# Substitutions in a minibinder against an Escherichia coli PapB/FocB family regulator

The target was the PapB/FocB family fimbrial expression transcriptional regulator from Escherichia coli.

Target sequence: MRQFLFMANDSDRYINAGCMTDVHFEGLVLISSIHSKKTINALREYLVNGISRKDACKKHNVSQGYFSVCLKKVREANNCASKLAAYYYR

Starting minibinder sequence: SEARRRRIRMLNRVKREVNGIMDRLAEEAKETDDKQAILWKADDILKELYPRYDEEIDASGSPNAEEMYNALADIGFDAKKDLKRRVLA

A model of the two together, with the target as the first chain:
């Protein structure tokens, strides 16, 4: 399925399953200060590969509660990056 | 309702537990130069703590489990953000 709203201008509404490329995801993880490898892998399954949050968390043995804490960090990082984007385009 | 009161009691308990942990870590941070290690320790503690909260939510049989996961996540996220400000101030 193609989503023409991959890049969220309002990150809270458009960050969902399968919404970003792996390169985009890796950048957000880097600036989000998430260090748990299993949690990063669960987030990748959800955000890049489109696996449901429940299945991604079960696969990687991550609590859905803690997954949600880290997803909120990724959403915040994406919102910040979106607001800063104008400073890097000509 | 009893379900609503039970939900509120859990949220209040989790907030107390999480903020208490962050307060102790903030005190610990005063005795070390390695502030980042304190922030990582906070992350590790929440990672190990939240599975127990998940078990409570799941055992309750609530049809709104995801809303509860998110409400508890707000508590953890806000507490860590506040700890970061206190530790790096």
């Amino acid at each position: 399925m193609r989503q023409f709203l991959f890049m969220a201008n309002d990150s809270d509404r458009y960050i969902n399953a399968g919404c970003m490329t792996d390169v985009h995801f890796e950048g957000l993880v880097l600036i989000s200060s998430i260090h748990s490898k299993k949690t990063i892998n669960a987030l990748r399954e959800y955000l890049v590969n489109g696996i449901s949050r429940k299945d991604a968390c079960k696969k990687h043995n991550v609590s859905q509660g803690y997954f949600s804490v880290c997803l909120k960090k990724v959403r915040e990082a994406n919102n910040c990056a979106s607001k800063l984007a104008a400073y890097y385009y000509r | 309702s009893e379900a609503r009161r039970r939900r509120i009691r859990m949220l209040n308990r989790v907030k107390r537990e999480v903020n208490g942990i962050m307060d102790r870590l903030a005190e610990e941070a005063k005795e070390t130069d390695d502030k980042q290690a304190i922030l990582w320790k906070a992350d590790d503690i929440l990672k190990e703590l939240y599975p127990r909260y998940d078990e409570e939510i799941d055992a309750s049989g609530s049809p709104n489990a995801e809303e509860m996961y998110n409400a508890l996540a707000d508590i953890g996220f806000d507490a860590k953000k506040d700890l970061k400000r206190r530790v790096l101030a």

All structures and binding outcomes described here came from computation, and none was measured experimentally.

## Step 1: K47R, Y50W and D54I

Together, K47R, Y50W and D54I caused a large decrease in predicted affinity. All three lay on the binder's second helix. Lys47 had rested against the target's Tyr66, and Tyr50 against the target's Gly65, Tyr66 and Val69. Binder Asp54 had hydrogen-bonded to target Ser63 and to the backbone of Gln64 and Gly65. The variant could not be placed reliably on the target, so its contacts were unknown. An isoleucine side chain cannot form hydrogen bonds and tryptophan needs more room than tyrosine, but the loss could not be assigned to any one substitution.

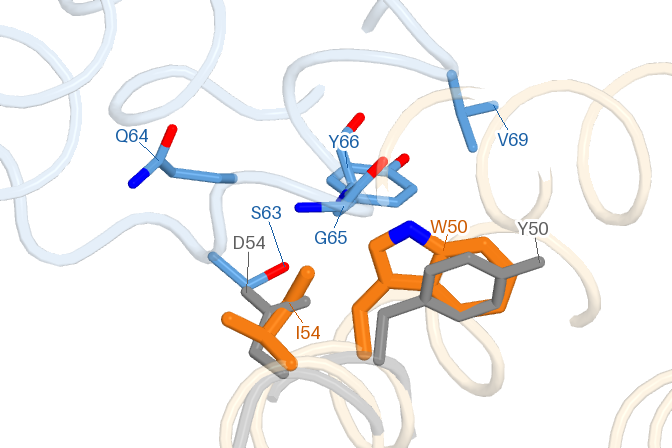
D54I and Y50W overlaid on the earlier pose near target Ser63, Gly65 and Tyr66, with old side chains in gray, new ones in orange and target residues in blue. Each close-up shows one of several predicted models, with close polar atoms joined by dashes; the description keeps to bonds found in a majority of the models.

## Step 2: Y50L

With Y50L alone, the binder was predicted to bind much worse. The ring of Tyr50 had lain across target Gly65, Tyr66 and Val69, and no dependable pose emerged with leucine. Glycine has no side chain and leaves a patch of helix exposed, which a flat ring can cover closely. Leucine, although hydrophobic, is shorter and branched, and probably fitted that patch less well.

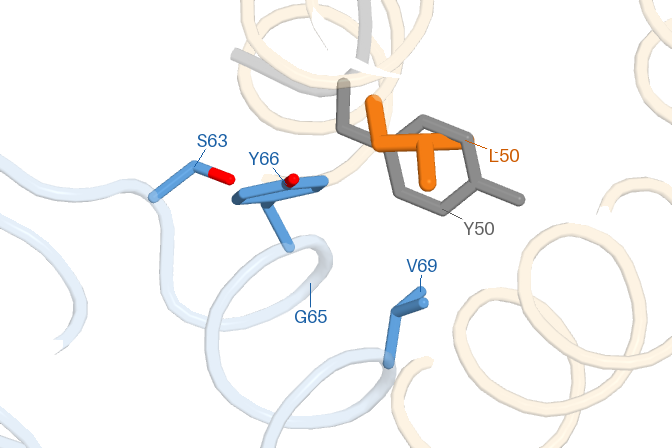
Y50L overlaid on the earlier pose, with target Gly65, Tyr66 and Val69.

## Step 3: Y50R

Y50R also made a far poorer predicted binder. Arginine has ample reach and a planar tip, but it is flexible and charged, and the target surface around Gly65 and Val69 that the tyrosine had covered was largely nonpolar. The bound arrangement was uncertain. Taken with the leucine result, this suggested that neither hydrophobicity nor length was sufficient at binder position 50.

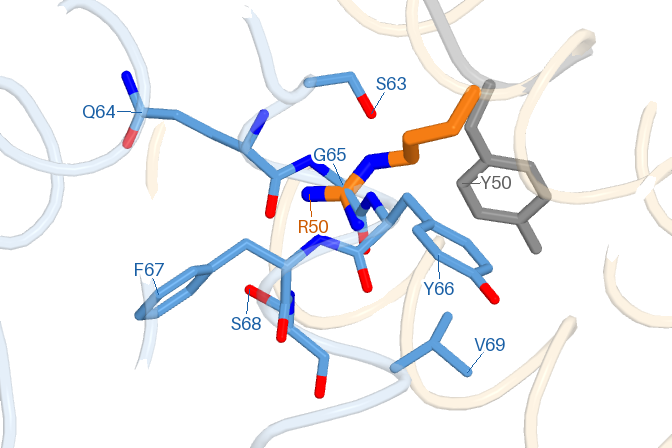
Y50R superimposed on the earlier pose beside target residues Ser63 to Val69.

## Step 4: D54V

Predicted affinity fell sharply with D54V. The binder's Asp54 had sat where the target's Ser63 leads into a helix, bonding to the serine and to the backbone of Gln64 and Gly65. Backbone NH groups in the first turn of a helix lack partners within it, and a carboxylate suits them well. Valine offers no such acceptor, which plausibly explained why this variant had no well-defined binding mode.

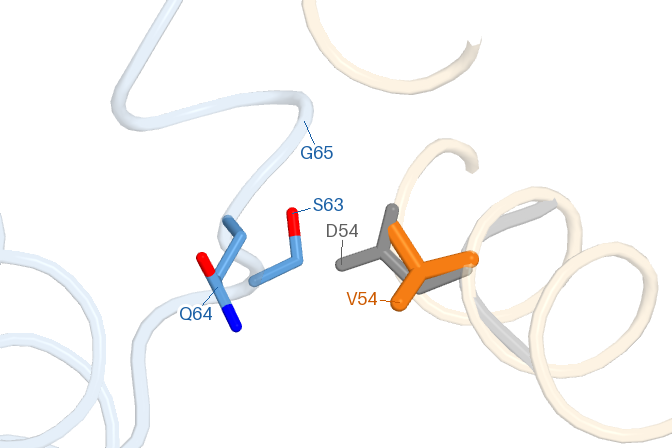
D54V placed on the earlier pose next to target Ser63, Gln64 and Gly65.

## Step 5: D54T

The D54T variant was likewise predicted to bind far worse, and its position on the target remained unresolved. Threonine can form hydrogen bonds, but its single hydroxyl is uncharged and held close to the backbone. It probably could not serve the target's Ser63, Gln64 and Gly65 at once as the aspartate had. A polar side chain was apparently not enough here.

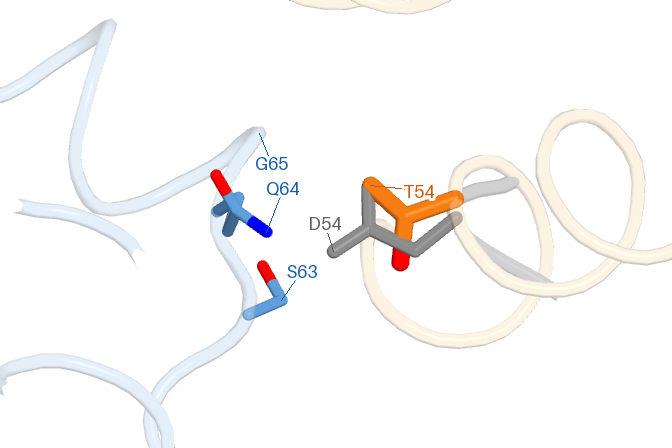
D54T overlaid on the earlier pose, with target Ser63, Gln64 and Gly65.

## Step 6: L46N, Y50F and E66Y

Combining L46N, Y50F and E66Y greatly decreased predicted affinity. Binder Leu46 and Tyr50 had both contacted the target's Tyr66, while Glu66, on the binder's third helix, had formed a salt bridge with target Arg53. The substitutions made a nonpolar contact residue polar, removed a ring hydroxyl and eliminated a negative charge. No credible complex was obtained, and the step did not show whether phenylalanine alone would have been tolerated at position 50.

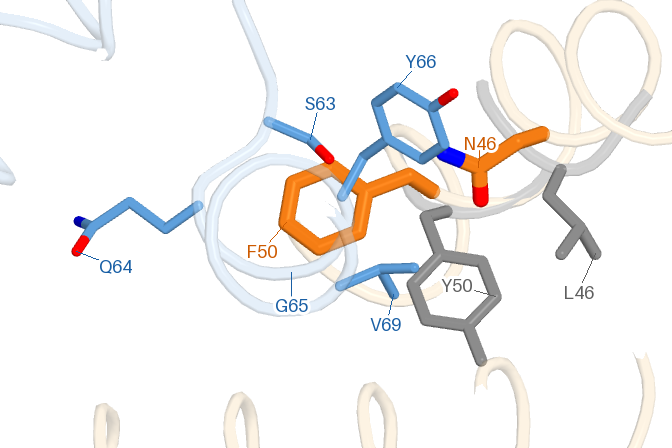
Y50F and L46N laid onto the earlier pose near target Gly65, Tyr66 and Val69.

## Step 7: P51H

P51H gave a poorer predicted binder. The compact ring of the binder's Pro51 had rested on target Ser63, next to the hydrogen bonds made by binder Asp54. Histidine is larger and lacks proline's constraint on the backbone, so it may have crowded the serine or altered the local shape of the helix. The modelled pose was too uncertain to distinguish these possibilities.

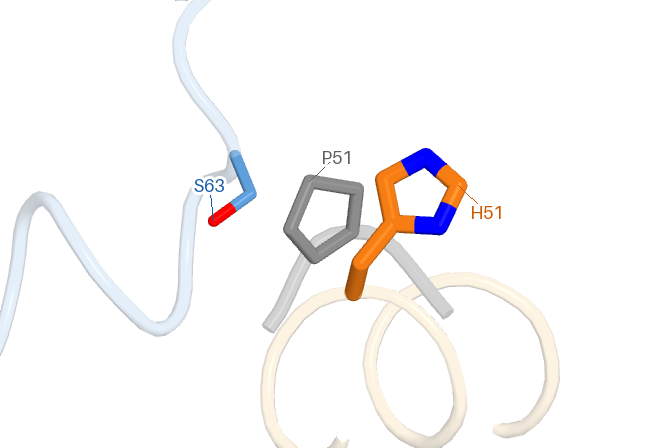
P51H beside target Ser63.

## Step 8: A73D, K80L and K81R

The variant carrying A73D, K80L and K81R was predicted to bind much worse. On the binder's third helix, Ala73 had fitted against target Ser68 and Val69, Lys80 had stood near the similarly charged target Lys73, and Lys81 had paired with target Glu76. In principle, leucine removed a repulsion and arginine preserved a useful charge, whereas aspartate brought a charge to a close, partly nonpolar contact. The aspartate was therefore a reasonable suspect, but this step neither isolated it nor yielded a trustworthy pose.

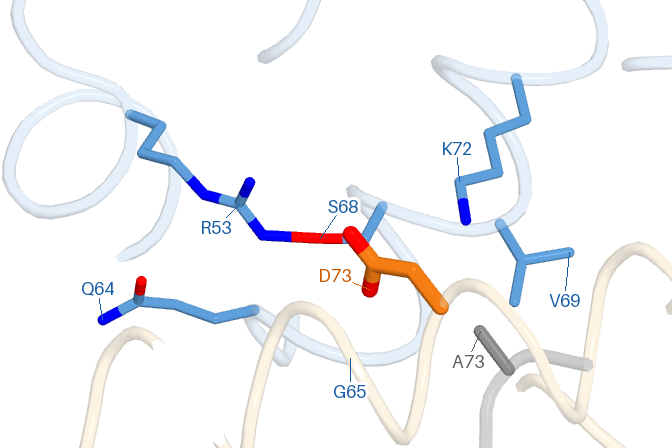
A73D among target Gly65, Ser68, Val69 and Lys72.

## Step 9: D43S, D54N and F77Y

A large drop in predicted affinity followed D43S, D54N and F77Y. Binder Asp43 had touched target His35, and binder Phe77 had lain against target Lys72, Lys73 and Glu76. Asparagine at position 54 kept the size of aspartate but exchanged one accepting oxygen for a donor group, probably a poorer match for the target's backbone NH groups. With two acids removed, a hydroxyl added to the ring and no reliable structure, the individual effects could not be separated.

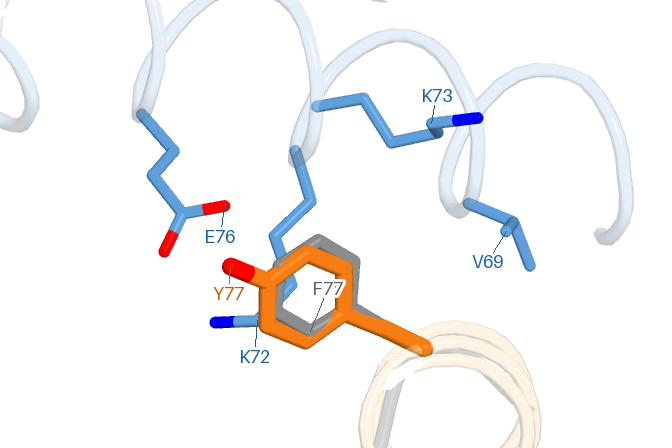
F77Y overlaid on the earlier pose, with target Val69, Lys72, Lys73 and Glu76.

## Step 10: Y50W, Y69R and N70F

Y50W, Y69R and N70F together produced a much poorer predicted binder. The binder's Tyr50 and Tyr69 had both contacted target Gly65, with Tyr69 also reaching Gln64, and binder Asn70 had hydrogen-bonded to target Ser68. The variant replaced both rings around the glycine and removed the hydrogen-bonding amide. Any of these changes could have contributed, and the prediction did not settle on a bound arrangement.

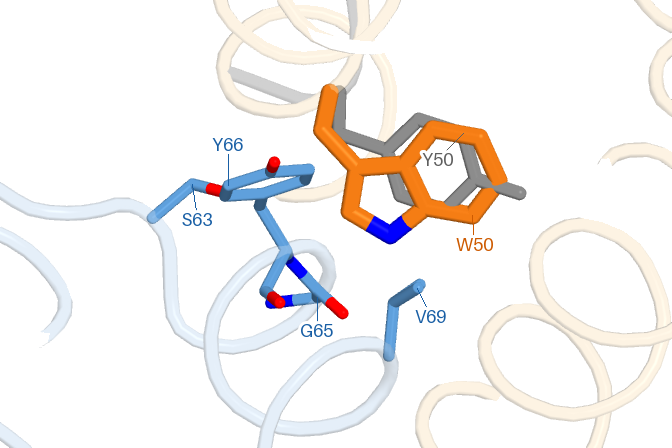
Y50W superimposed on the earlier pose near target Gly65, Tyr66 and Val69.

## Step 11: A73D

On its own, A73D was enough to decrease predicted affinity greatly. The alanine methyl group had nestled against target Ser68 and Val69, and aspartate left the complex poorly defined. A larger, charged group probably lacked room there and would have been costly to shield from water. This substitution could thus have accounted for the loss in step 8, leaving the effects of K80L and K81R unknown.

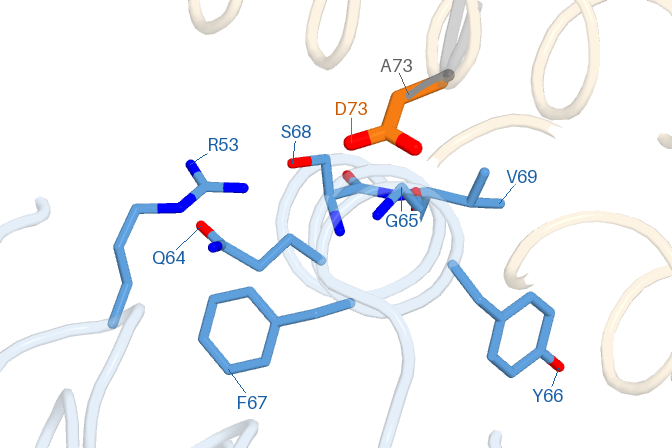
A73D laid onto the earlier pose, with target Arg53 and residues Gln64 to Val69.

## Step 12: D43S

The binder was predicted to bind far worse with D43S alone. Its Asp43 had only packed against target His35, a modest contact that did not explain so large an effect, and the serine variant gave no usable pose. One possibility was that the negative charge mattered, since the target's Lys73 lay nearby.

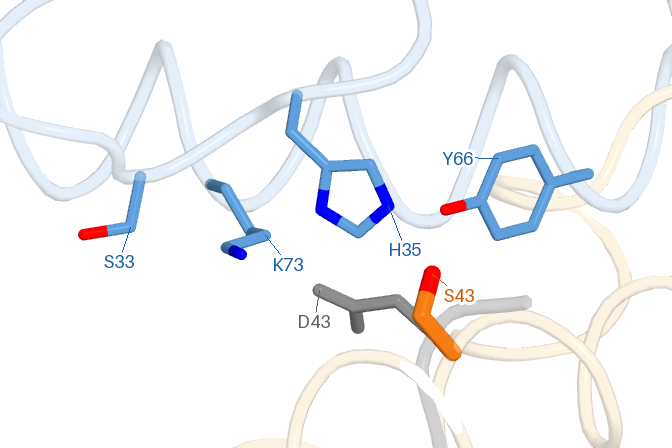
D43S overlaid on the earlier pose, with target Ser33, His35, Tyr66 and Lys73.

## Step 13: K47E

K47E greatly increased predicted affinity. The binder's Lys47 had only rested against target Tyr66. Glutamate kept that contact, added hydrogen bonds to target Ser36 and Thr39, and lay against target Lys38. The gain probably came from supplying an acceptor to the two hydroxyl groups and from reversing the charge beside a target lysine. As with binder Asp54, a carboxylate now sat where a target loop enters a helix. This variant became the working design.

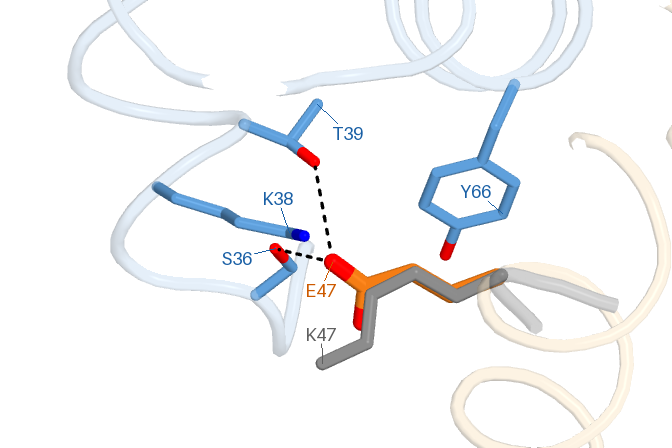
K47E with target Ser36, Lys38, Thr39 and Tyr66.

## Step 14: W40R, N70E and K80Y

Adding W40R, N70E and K80Y gave a better predicted binder. In the working design, Asn70 had only grazed target Arg53 and Ser68, whereas Glu70 formed salt bridges with target Arg53 and Lys72 and a hydrogen bond to Ser68. Binder Tyr80 lay against target Ser33 and Lys73, removing the like-charge pairing of the former lysine. Arg40 contacted target His35, as the tryptophan had.

Elsewhere, binder Ala73 gained contact with target Lys72, binder Lys81 packed against target Glu76, and binder Lys84 hydrogen-bonded to target Ser33. Binder Glu47 lost its bond to target Thr39, and binder Tyr69 its contact with target Gly65. Better charge matching was a plausible explanation for the net gain, although no substitution was tested separately. All three were carried forward in the working design.

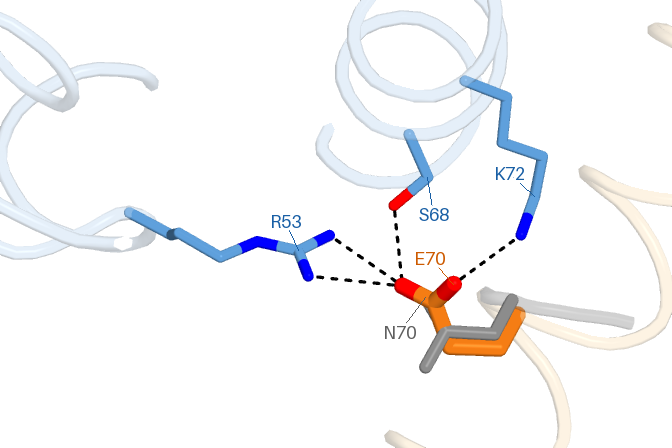
N70E with target Arg53, Ser68 and Lys72.

## Step 15: D54E, S62D and M68E

Predicted affinity was essentially unchanged by D54E, S62D and M68E. Binder Glu54 reproduced the aspartate's hydrogen bonds to target Ser63 and the backbone of Gln64 and Gly65, and also packed against the serine. Binder positions 62, in a loop, and 68, on the third helix, made no persistent target contact before or after. In light of the valine and threonine results, position 54 appeared to need a carboxylate while tolerating extra length. The working design was retained without these substitutions.

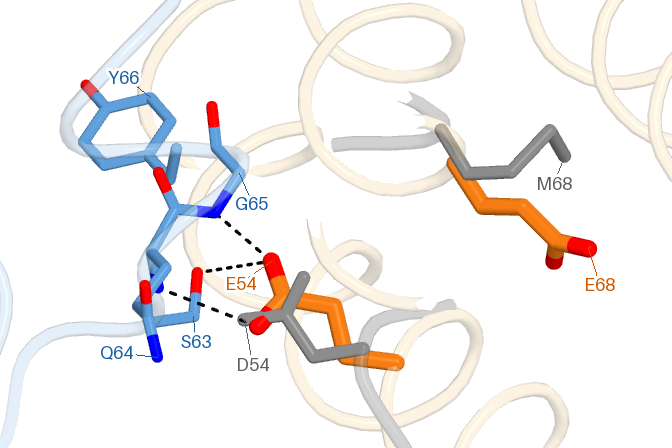
D54E and M68E, shown with target Ser63, Gln64, Gly65 and Tyr66.

## Step 16: D43Y, Y50T and F77T

With D43Y, Y50T and F77T, the design was predicted to bind much worse. By this stage, binder Asp43 formed hydrogen bonds to target His35 and Tyr66 and a salt bridge with target Lys73, a network that tyrosine was unlikely to reproduce. The small threonines replaced rings that had covered the target helix from Gly65 to Glu76. No convincing pose was found. The result agreed with earlier losses at positions 43 and 50 but did not establish how much Phe77 mattered.

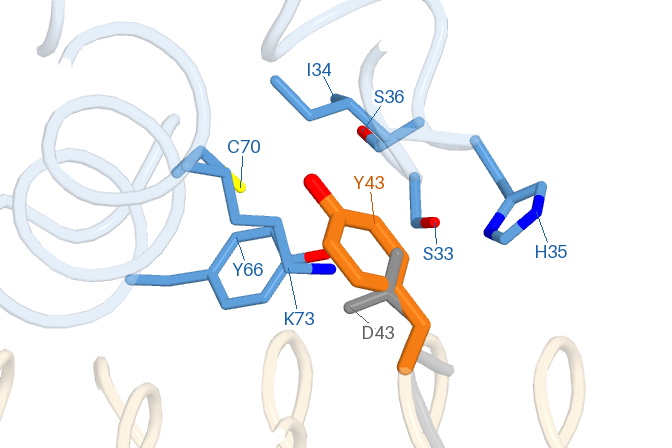
D43Y placed on the earlier pose near target His35, Tyr66 and Lys73.

## Step 17: E47A, Y50W and K81Q

E47A, Y50W and K81Q lowered predicted affinity steeply. Binder Ala47 still touched target Tyr66 but lacked the glutamate's hydrogen bond to target Ser36. Binder Trp50 contacted target Gly65 and Tyr66 but no longer Val69, so the larger ring did not give wider coverage. Binder Gln81 only brushed target Glu76, with which lysine had formed a salt bridge. Each position lost an interaction, and their shares of the decrease were unknown.

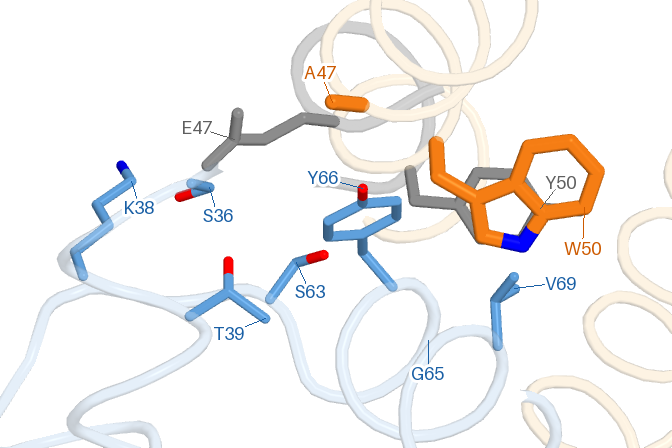
Y50W and E47A with target Ser36, Lys38, Gly65, Tyr66 and Val69.

## Step 18: A73V

The A73V variant was a poorer predicted binder than the working design. Valine kept the contacts with target Ser68 and Val69 but lost that with target Lys72. Other binder residues were also affected: Asp54 lost its hydrogen bond to target Ser63, Tyr69 its contact with target Gln64, and Glu70 its salt bridge with target Arg53. The branched side chain probably wedged the surfaces apart. Together with A73D, this suggested that space was limiting even for a nonpolar residue.

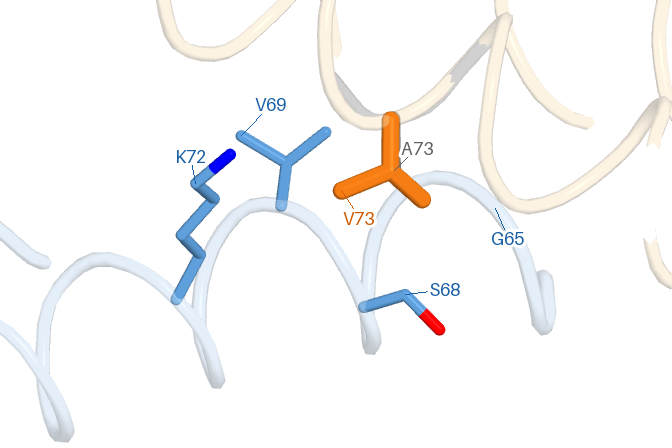
A73V with target Gly65, Ser68, Val69 and Lys72.

## The final design

The best design was the one from step 14, which carried W40R, K47E, N70E and K80Y. It was predicted to bind far better than the starting minibinder, and its interface was modelled with confidence.

Final sequence: SEARRRRIRMLNRVKREVNGIMDRLAEEAKETDDKQAILRKADDILEELYPRYDEEIDASGSPNAEEMYEALADIGFDAYKDLKRRVLA

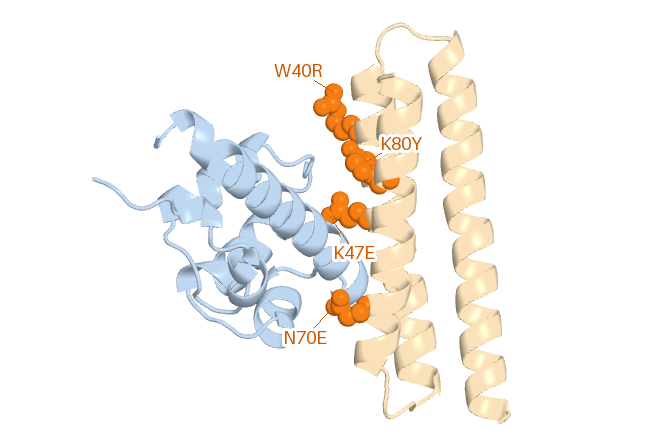
The final complex, with the target in pale blue, the binder in pale orange and side chains that differ from the start as orange spheres.

## What the predictions favored against this target

The predictions favored close packing on the target helix running from Gln64 to Glu76, with acidic side chains around that contact. Binder Tyr50 covered target Gly65, Tyr66 and Val69, and every variant that replaced it was a poorer predicted binder, although only leucine and arginine were tested alone. Position 73 favored a residue as small as alanine against target Ser68 and Val69, and proline was preferred to histidine at position 51. Binder Leu46, Tyr69 and Phe77 added packing but were never varied singly.

Carboxylates were favored at binder position 54, facing target Ser63 and the adjoining backbone, at position 47, facing target Ser36 near Lys38, and at position 43, among target His35, Tyr66 and Lys73. Binder Glu70 and Asp74 paired with target Lys72, and Glu70 also with Arg53. Binder Tyr80 lay against target Lys73, while binder Lys81 matched target Glu76. The support for Glu70 and Tyr80 came from a combined step.

The predictions argued against removing the acids at positions 43 and 54, replacing Tyr50, enlarging Ala73, or placing positive charge beside the target's lysines. Extra acids away from the interface brought no evident predicted benefit, which suggested that a charge helped when it had a specific partner on the target.